The starting design is a 65-residue minibinder whose three helices lie against a largely helical face of its target, a bacterial DUF86 domain-containing protein.

Target sequence: MVDRRIIAEKVDSVERSLKRVRSRRQDIVIFHLMQAVQGCIDLAAHVVSDEEMGLAASTHDFFYLLSDNGVVPRDLCERMIKAVGFRNLVAHEYAKLDLEKVYAIATDGIDDIGEFLRVMVRRYV

Starting binder sequence: MDFMTKMFIETAKGLSPKDRKELIEFYLASNKLGSALKQNGVKSPEGKKALKELSELFEKVKKNL

Co-folded model of the target and the binder:
Amino acid sequence: MVDRRIIAEKVDSVERSLKRVRSRRQDIVIFHLMQAVQGCIDLAAHVVSDEEMGLAASTHDFFYLLSDNGVVPRDLCERMIKAVGFRNLVAHEYAKLDLEKVYAIATDGIDDIGEFLRVMVRRYV
Amino acid sequence: MDFMTKMFIETAKGLSPKDRKELIEFYLASNKLGSALKQNGVKSPEGKKALKELSELFEKVKKNL
């Protein structure tokens, strides 16, 4: 007859191991999002400057200027602005964030970045 | 030490060699795009190549997540 206390201890140990593995994968996703958003900001800023689309007062303005000039659809512009806001939140508040909620938002942001990069490749490559 | 550097170091800890290599490759590709845009512009052959390469690498990274 298996001791229920031993089973409970083994279940708890497995759960701790799974949390550790999940945490590492979450950090990888969040880091890739953070780097990719910065790359998109840099890309937008250089295109806005090279194409003389106007002066930007904020990072958000780069994306609005791209949209106003027909480079990206407005809805994609707004999703990229949300991704910038999320990246700023993570950069300033990382230690205070619920990483599981942050990870869920980050996975959605990954798809938006992919779409933005494909639009920019189609336009300029 | 800025946040992105600190985050890179902490994220790289405990990664497999494959995952670490992928992390570094994307970081370097992003820097190459920034340099190509600054030096040559987005319409240049160098800018176009760097943008295409970053987009392709991002799709590869996305598949591994």
């Amino acid at each position: 007859m298996v001791d229920r206390r031993i089973i409970a201890e083994k279940v708890d140990s497995v759960e701790r191991s799974l949390k550790r593995v999940r945490s590492r994968r979450q950090d990888i996703v969040i880091f890739h999002l953070m780097q990719a958003v910065q790359g998109c900001i840099d890309l937008a800023a250089h295109v806005v400057s090279d194409e003389e689309m106007g002066l930007a007062a904020s990072t958000h303005d780069f994306f609005y200027l791209l949209s106003d000039n027909g480079v990206v659809p407005r809805d994609l512009c707004e999703r990229m602005i949300k991704a910038v806001g999320f990246r700023n939140l993570v950069a300033h508040e990382y230690a205070k964030l619920d990483l599981e909620k942050v990870y869920a938002i980050a996975t959605d942001g990954i798809d938006d970045i992919g779409e933005f990069l494909r639009v920019m490749v189609r336009r300029y490559v | 030490m800025d946040f992105m550097t600190k985050m890179f170091i902490e994220t790289a800890k405990g990664l497999s060699p494959k995952d670490r290599k992928e992390l570094i490759e994307f970081y370097l590709a992003s820097n190459k795009l920034g340099s190509a845009l600054k030096q040559n512009g987005v319409k240049s052959p160098e800018g176009k190549k760097a943008l295409k390469e970053l987009s392709e690498l991002f799709e590869k990274v996305k598949k591994n997540l």

Binder helix 1 sets Phe3, Met4, Met7 and Phe8 on a hydrophobic patch around target Phe31 and Met34. Helix 2 runs past target His32, Gln35 and Leu43, and helix 3 places Leu51 against target Met120 and Val121 and Phe58 against target Ile113 and Leu117. Binder Lys43, Glu59 and Lys62 form salt bridges with target Glu51, Arg118 and Asp111, respectively. All structures and binding effects here are inferred by computation, not observed in experiments.

## Variant 1

Met4→His with Leu51→Trp is predicted to weaken binding greatly. No reliable pose emerges, so the new contacts are unknown. Binder Leu51 originally nestles among target Leu43, Met120, Val121 and Val125, where tryptophan may be too bulky, but replacing the methionine on target Phe31 and Met34 could also be costly.

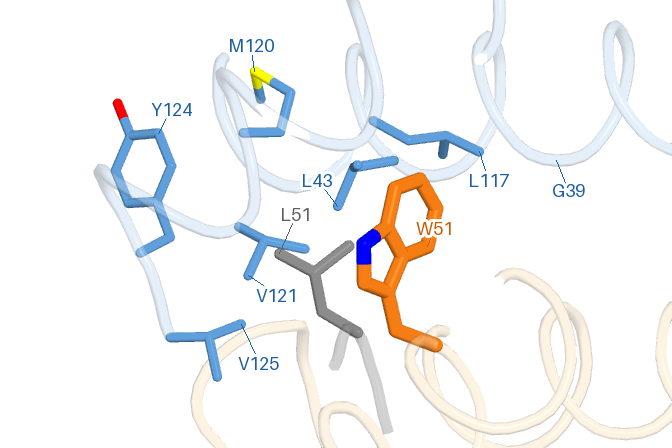
Leu51→Trp near target Leu43, Met120 and Val121, with the old side chain gray, the new one orange and target residues blue. In every panel, a dashed line is a polar contact in that particular model; the discussion ignores those that don't recur across predictions.

## Variant 2

The computed effect of Tyr27→Asn with Leu37→Phe is strongly unfavorable. The binder's tyrosine rests on target Gln35, which the shorter asparagine hardly reaches. Phenylalanine keeps the leucine's partners, target Leu43 and His46. Lost packing at position 27 is the more visible cost, although the larger ring at 37 may contribute.

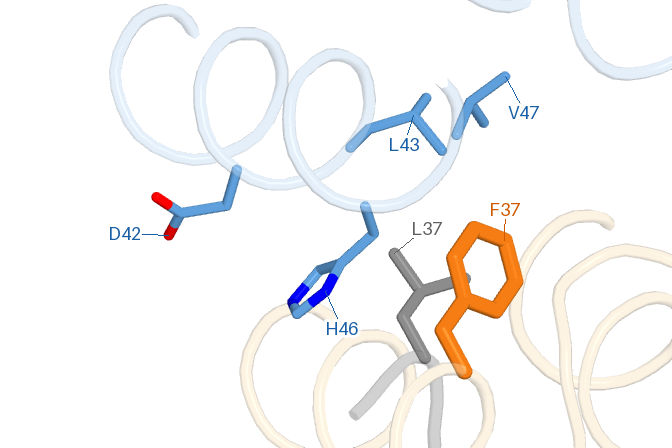
Leu37→Phe beside target Leu43 and His46.

## Variant 3

With Phe8→Val and Leu65→Lys, the binder is expected to be comparable to the best design so far, still the starting sequence. Position 8 lets go of target Phe31, and position 65 leaves target Val29 while keeping target Ile110. New salt bridges from binder Asp19 and Glu22 to target Arg25 may offset these losses. Neither mutation is kept.

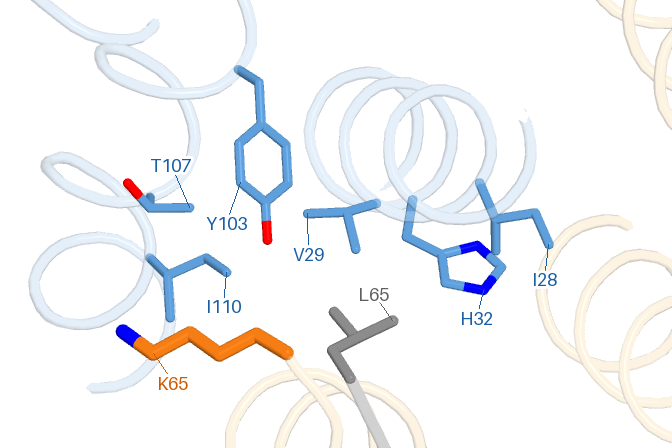
Leu65→Lys near target Val29 and Ile110.

## Variant 4

The modeled complex suggests that Lys52→Trp with Ser55→Phe does not appreciably change binding. Position 52 shifts from target Val125 to target Val121, and phenylalanine covers target Leu117, Arg118 and Val121, which serine only grazes. However, binder Lys62 loses its salt bridge to target Asp111, perhaps canceling the benefit of the added packing. The pair is set aside.

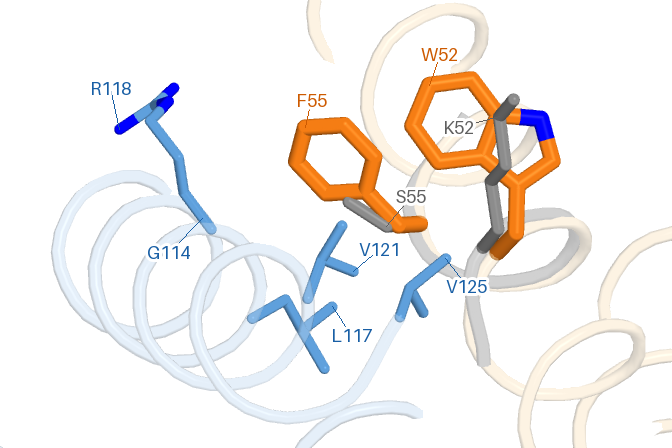
Lys52→Trp and Ser55→Phe facing target Leu117, Arg118, Val121 and Val125.

## Variant 5

Once Leu51→Val and Lys52→Val are introduced, the predicted interaction weakens. Position 52 still meets target Val125, but position 51 no longer reaches target Met120. Valine is a carbon shorter than leucine, so this hydrophobic site may need reach as well as nonpolar character. Contacts along binder helix 2 also shift, leaving the cause uncertain.

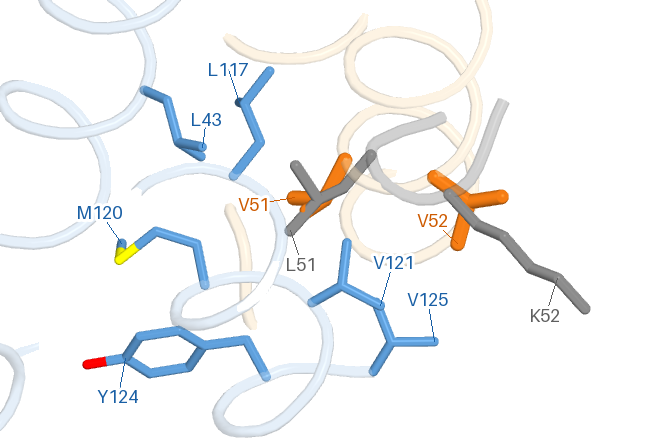
Leu51→Val and Lys52→Val near target Met120, Val121 and Val125.

## Variant 6

Leu51→Gln with Phe58→Trp sharply weakens predicted binding. The binder cannot be placed with confidence, so only the old contacts offer clues. Glutamine would bring a polar amide into leucine's nonpolar surroundings, and tryptophan may crowd the space phenylalanine occupies against target Ala36, Ile113 and Gly114.

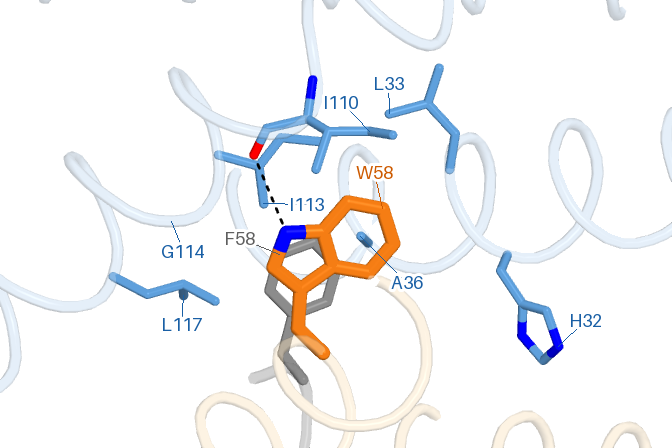
Phe58→Trp with target Ala36, Ile110, Ile113, Gly114 and Leu117.

## Variant 7

For Leu23→Val with Ser55→Ala, the computed effect is strongly favorable. Position 23 keeps target Phe31 and trades target His32 for target Ile28, a good partner for a compact hydrophobic side chain. Binder Asp19 also reaches that isoleucine, and binder Tyr27 moves from target Gln35 to target Phe31.

Alanine, like serine, only brushes target Leu117 and Val121, but its greater helix propensity may steady binder helix 3. Either mutation could supply the gain, and both are carried forward in the best design so far.

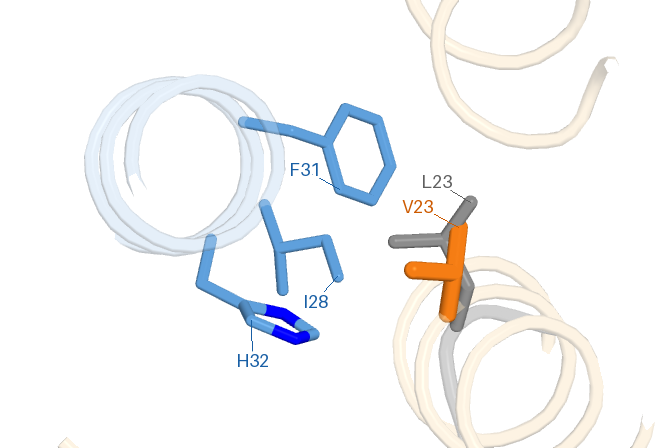
Leu23→Val beside target Ile28, Phe31 and His32.

## Variant 8

A binder with Phe3→Tyr and Val23→Lys is predicted to be much weaker than the best design so far. Tyrosine retains target Met34 and Ala91 but loses target Val90, while lysine retains target Phe31 but loses target Ile28. Each mutation brings a polar group to a hydrophobic surface, where shedding water probably earns little in return.

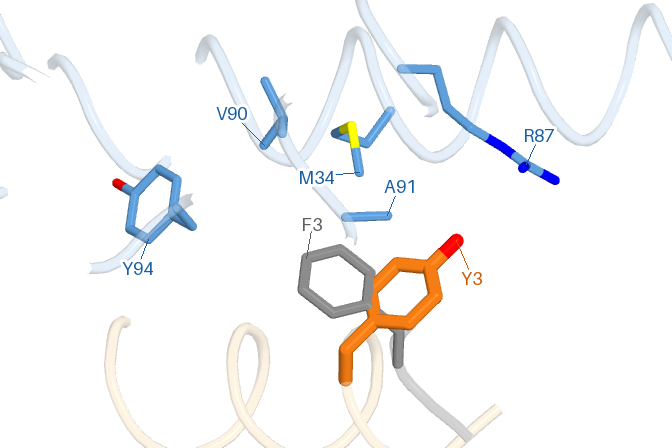
Phe3→Tyr near target Met34, Val90 and Ala91.

## Variant 9

In the modeled complex, Met7→Arg with Thr11→Ser loosens binding greatly. Arginine abandons methionine's contacts with target Ile30, Phe31 and Met34 for target Tyr94 and a salt bridge to target Asp27. Serine hydrogen-bonds to the same aspartate but gives up threonine's contact with target Phe31. The new polar interactions apparently cannot repay the lost hydrophobic packing.

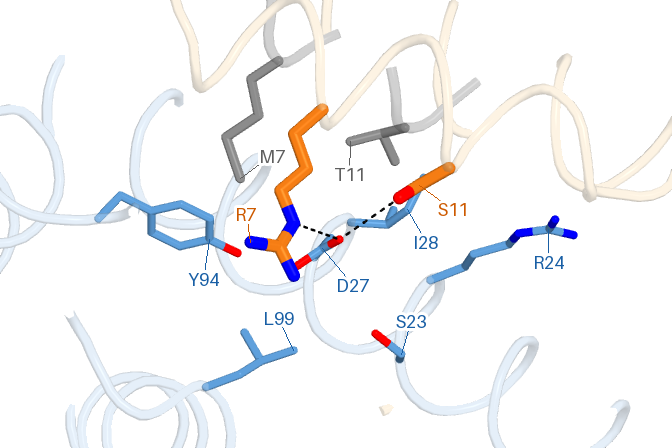
Met7→Arg and Thr11→Ser near target Arg24, Asp27, Ile28 and Tyr94, with the old binder laid onto the new pose.

## Variant 10

Once Met4→Asn and the reversion Val23→Leu are made, the computed interaction weakens. Asparagine merely skims target Phe31, Met34 and Gln35, against which methionine lies closely. The restored leucine touches target Phe31 but misses target Ile28. Both positions lose packing, so either may be responsible.

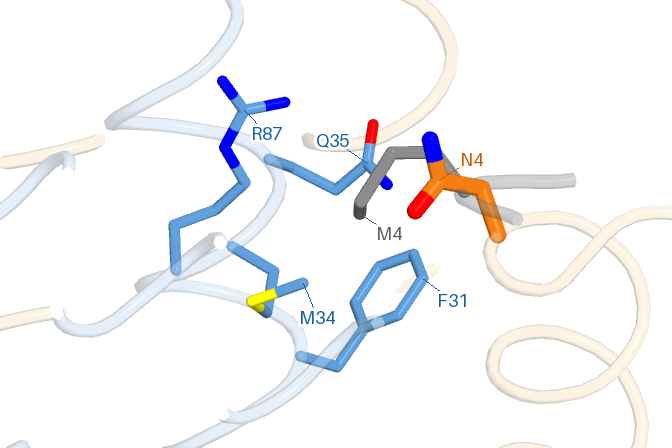
Met4→Asn beside target Phe31, Met34 and Gln35.

## Variant 11

Leu37→Gln with Lys43→Ser is expected to weaken binding. Serine cannot keep lysine's salt bridge to target Glu51 and scarcely reaches target Tyr124. Glutamine still lies against target Leu43 and His46, though its amide probably suits that surface less well than leucine's hydrocarbon.

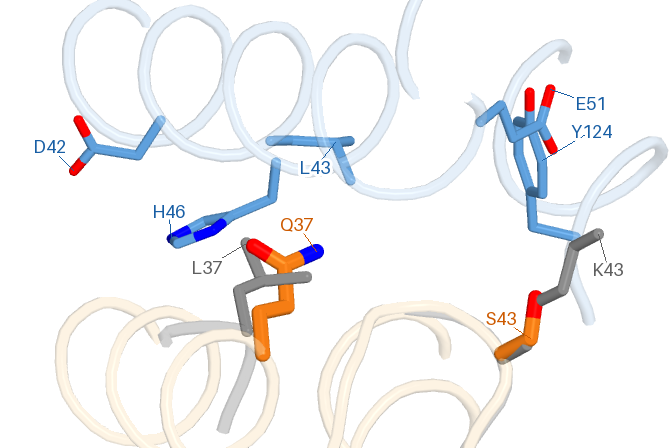
Leu37→Gln and Lys43→Ser near target Leu43, His46, Glu51 and Tyr124.

## Variant 12

The predicted effect of Met4→Gln with Leu37→Ile is roughly neutral. Glutamine gives up methionine's packing against target Phe31, but hydrogen-bonds to target Arg87 and the backbone of target Met34. Being longer than asparagine, it may reach partners that compensate for the loss. Isoleucine preserves the contacts with target Leu43 and His46. Neither mutation is adopted.

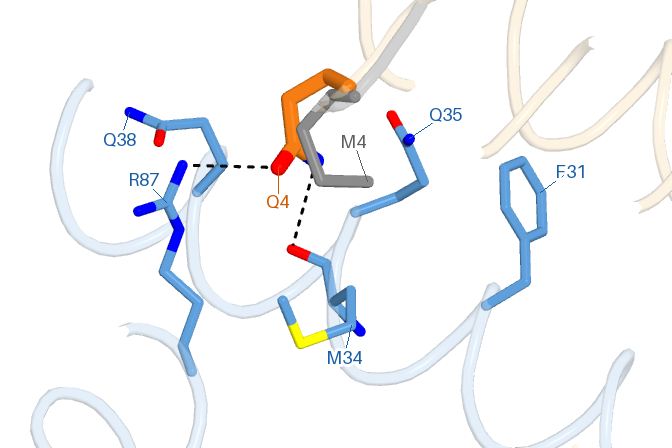
Met4→Gln among target Met34, Gln35, Gln38 and Arg87.

## Variant 13

With Ser30→Gly and Leu54→Phe, the binder is predicted to be stronger than the best design so far. Leucine has no consistent target contact, whereas phenylalanine reaches target Ala36, Gly39 and Leu117. The small alanine and glycine plausibly leave a hollow that a ring can fill.

Position 30 loses its hydrogen bond to target Gln35, but binder Phe26 and Tyr27 gain backbone hydrogen bonds with that residue, perhaps because glycine makes room. The two contributions cannot be separated, and both mutations are carried forward.

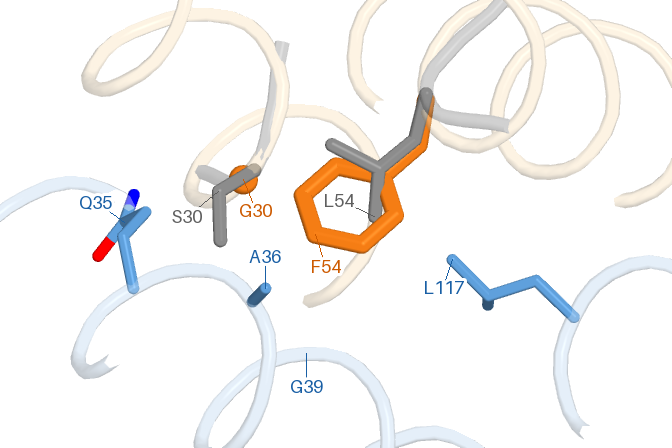
Ser30→Gly and Leu54→Phe facing target Gln35, Ala36, Gly39 and Leu117.

## Variant 14

Modeling suggests that Leu15→Gln with Tyr27→Leu loosens binding relative to this new best. Glutamine keeps target Ile28 and adds target Arg24, and position 27 still meets target Phe31. However, binder positions 26 and 27 lose their backbone hydrogen bonds with target Gln35, hinting that tyrosine helps hold this stretch in place.

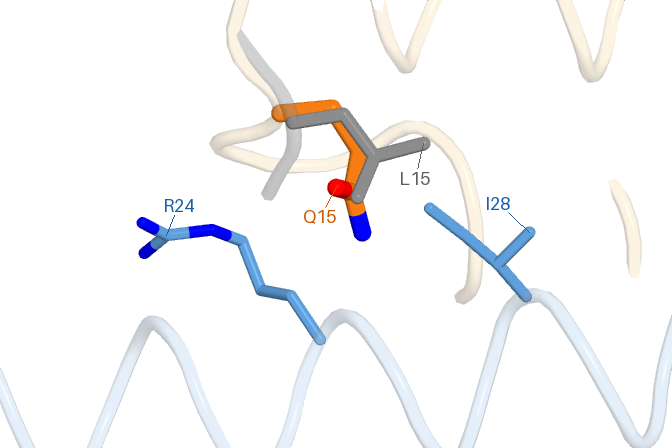
Leu15→Gln beside target Arg24 and Ile28.

## Variant 15

After Thr11→Leu and Phe58→Leu are introduced, the predicted interaction stays about as strong. Position 11 adds contact with target Asp27, while position 58 keeps target Ile113 and Leu117 but loses target Ala36 and Gly114. Salt bridges from binder Asp19 and Glu22 to target Arg25 appear and may help balance the exchange. The mutations are not retained.

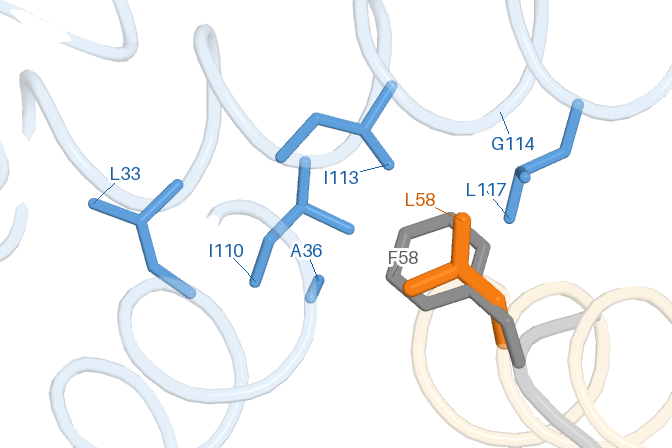
Phe58→Leu near target Ala36, Ile113, Gly114 and Leu117.

## Variant 16

Gly30→Gln with Phe54→Asn is predicted to weaken binding severely. Asparagine withdraws from target Ala36 and Gly39 and only grazes target Leu117. Glutamine hydrogen-bonds to the backbone of target Gln35, but binder Phe26 and Tyr27 lose their hydrogen bonds with that residue. Undoing the contacts gained in variant 13 probably accounts for much of the decline.

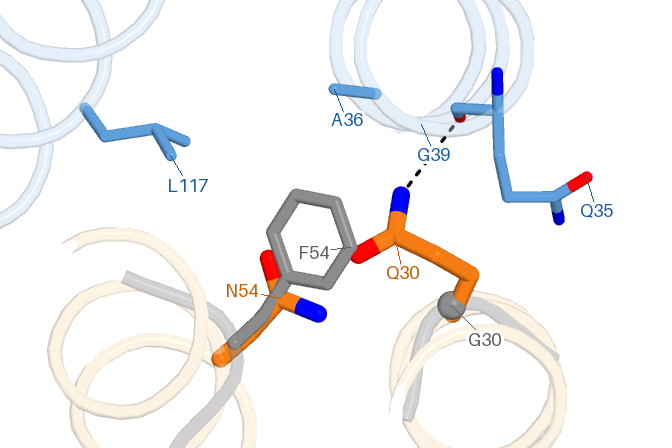
Gly30→Gln and Phe54→Asn facing target Gln35, Ala36, Gly39 and Leu117.

## What the target favors

The best design overall carries Leu23→Val, Ser30→Gly, Leu54→Phe and Ser55→Ala. Its interface is modeled with confidence, and its predicted binding is far better than that of the starting design.

Final binder sequence: MDFMTKMFIETAKGLSPKDRKEVIEFYLAGNKLGSALKQNGVKSPEGKKALKEFAELFEKVKKNL

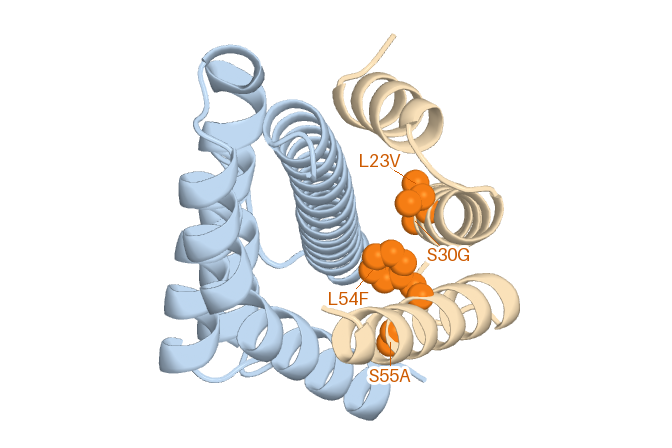
The whole final complex, with the target pale blue, the binder pale orange and the side chains that differ from the start as orange spheres.

The predictions favor a well-fitted hydrophobic interface, although preferences at single positions remain inferences because every variant changes two residues. Around target Ile28, Phe31 and Met34, they favor binder Phe3, Met7 and a compact Val23, with methionine or the similarly long glutamine at position 4. Along target Gln35, Ala36 and Gly39, they favor aromatic rings at binder positions 27 and 54, together with glycine at 30.

Elsewhere on the binder, the preferred choices are leucine at 51 to reach target Met120, leucine or isoleucine at 37, and lysine at 43 to pair with target Glu51. Alanine serves at 55, and position 58 appears to accept phenylalanine or leucine.

The predictions argue against adding polar or charged groups at binder positions 3, 7, 23, 37, 51 and 54, against enlarging or shortening binder Leu51, and against trading the packing of binder Met7 or Phe54 for new polar contacts.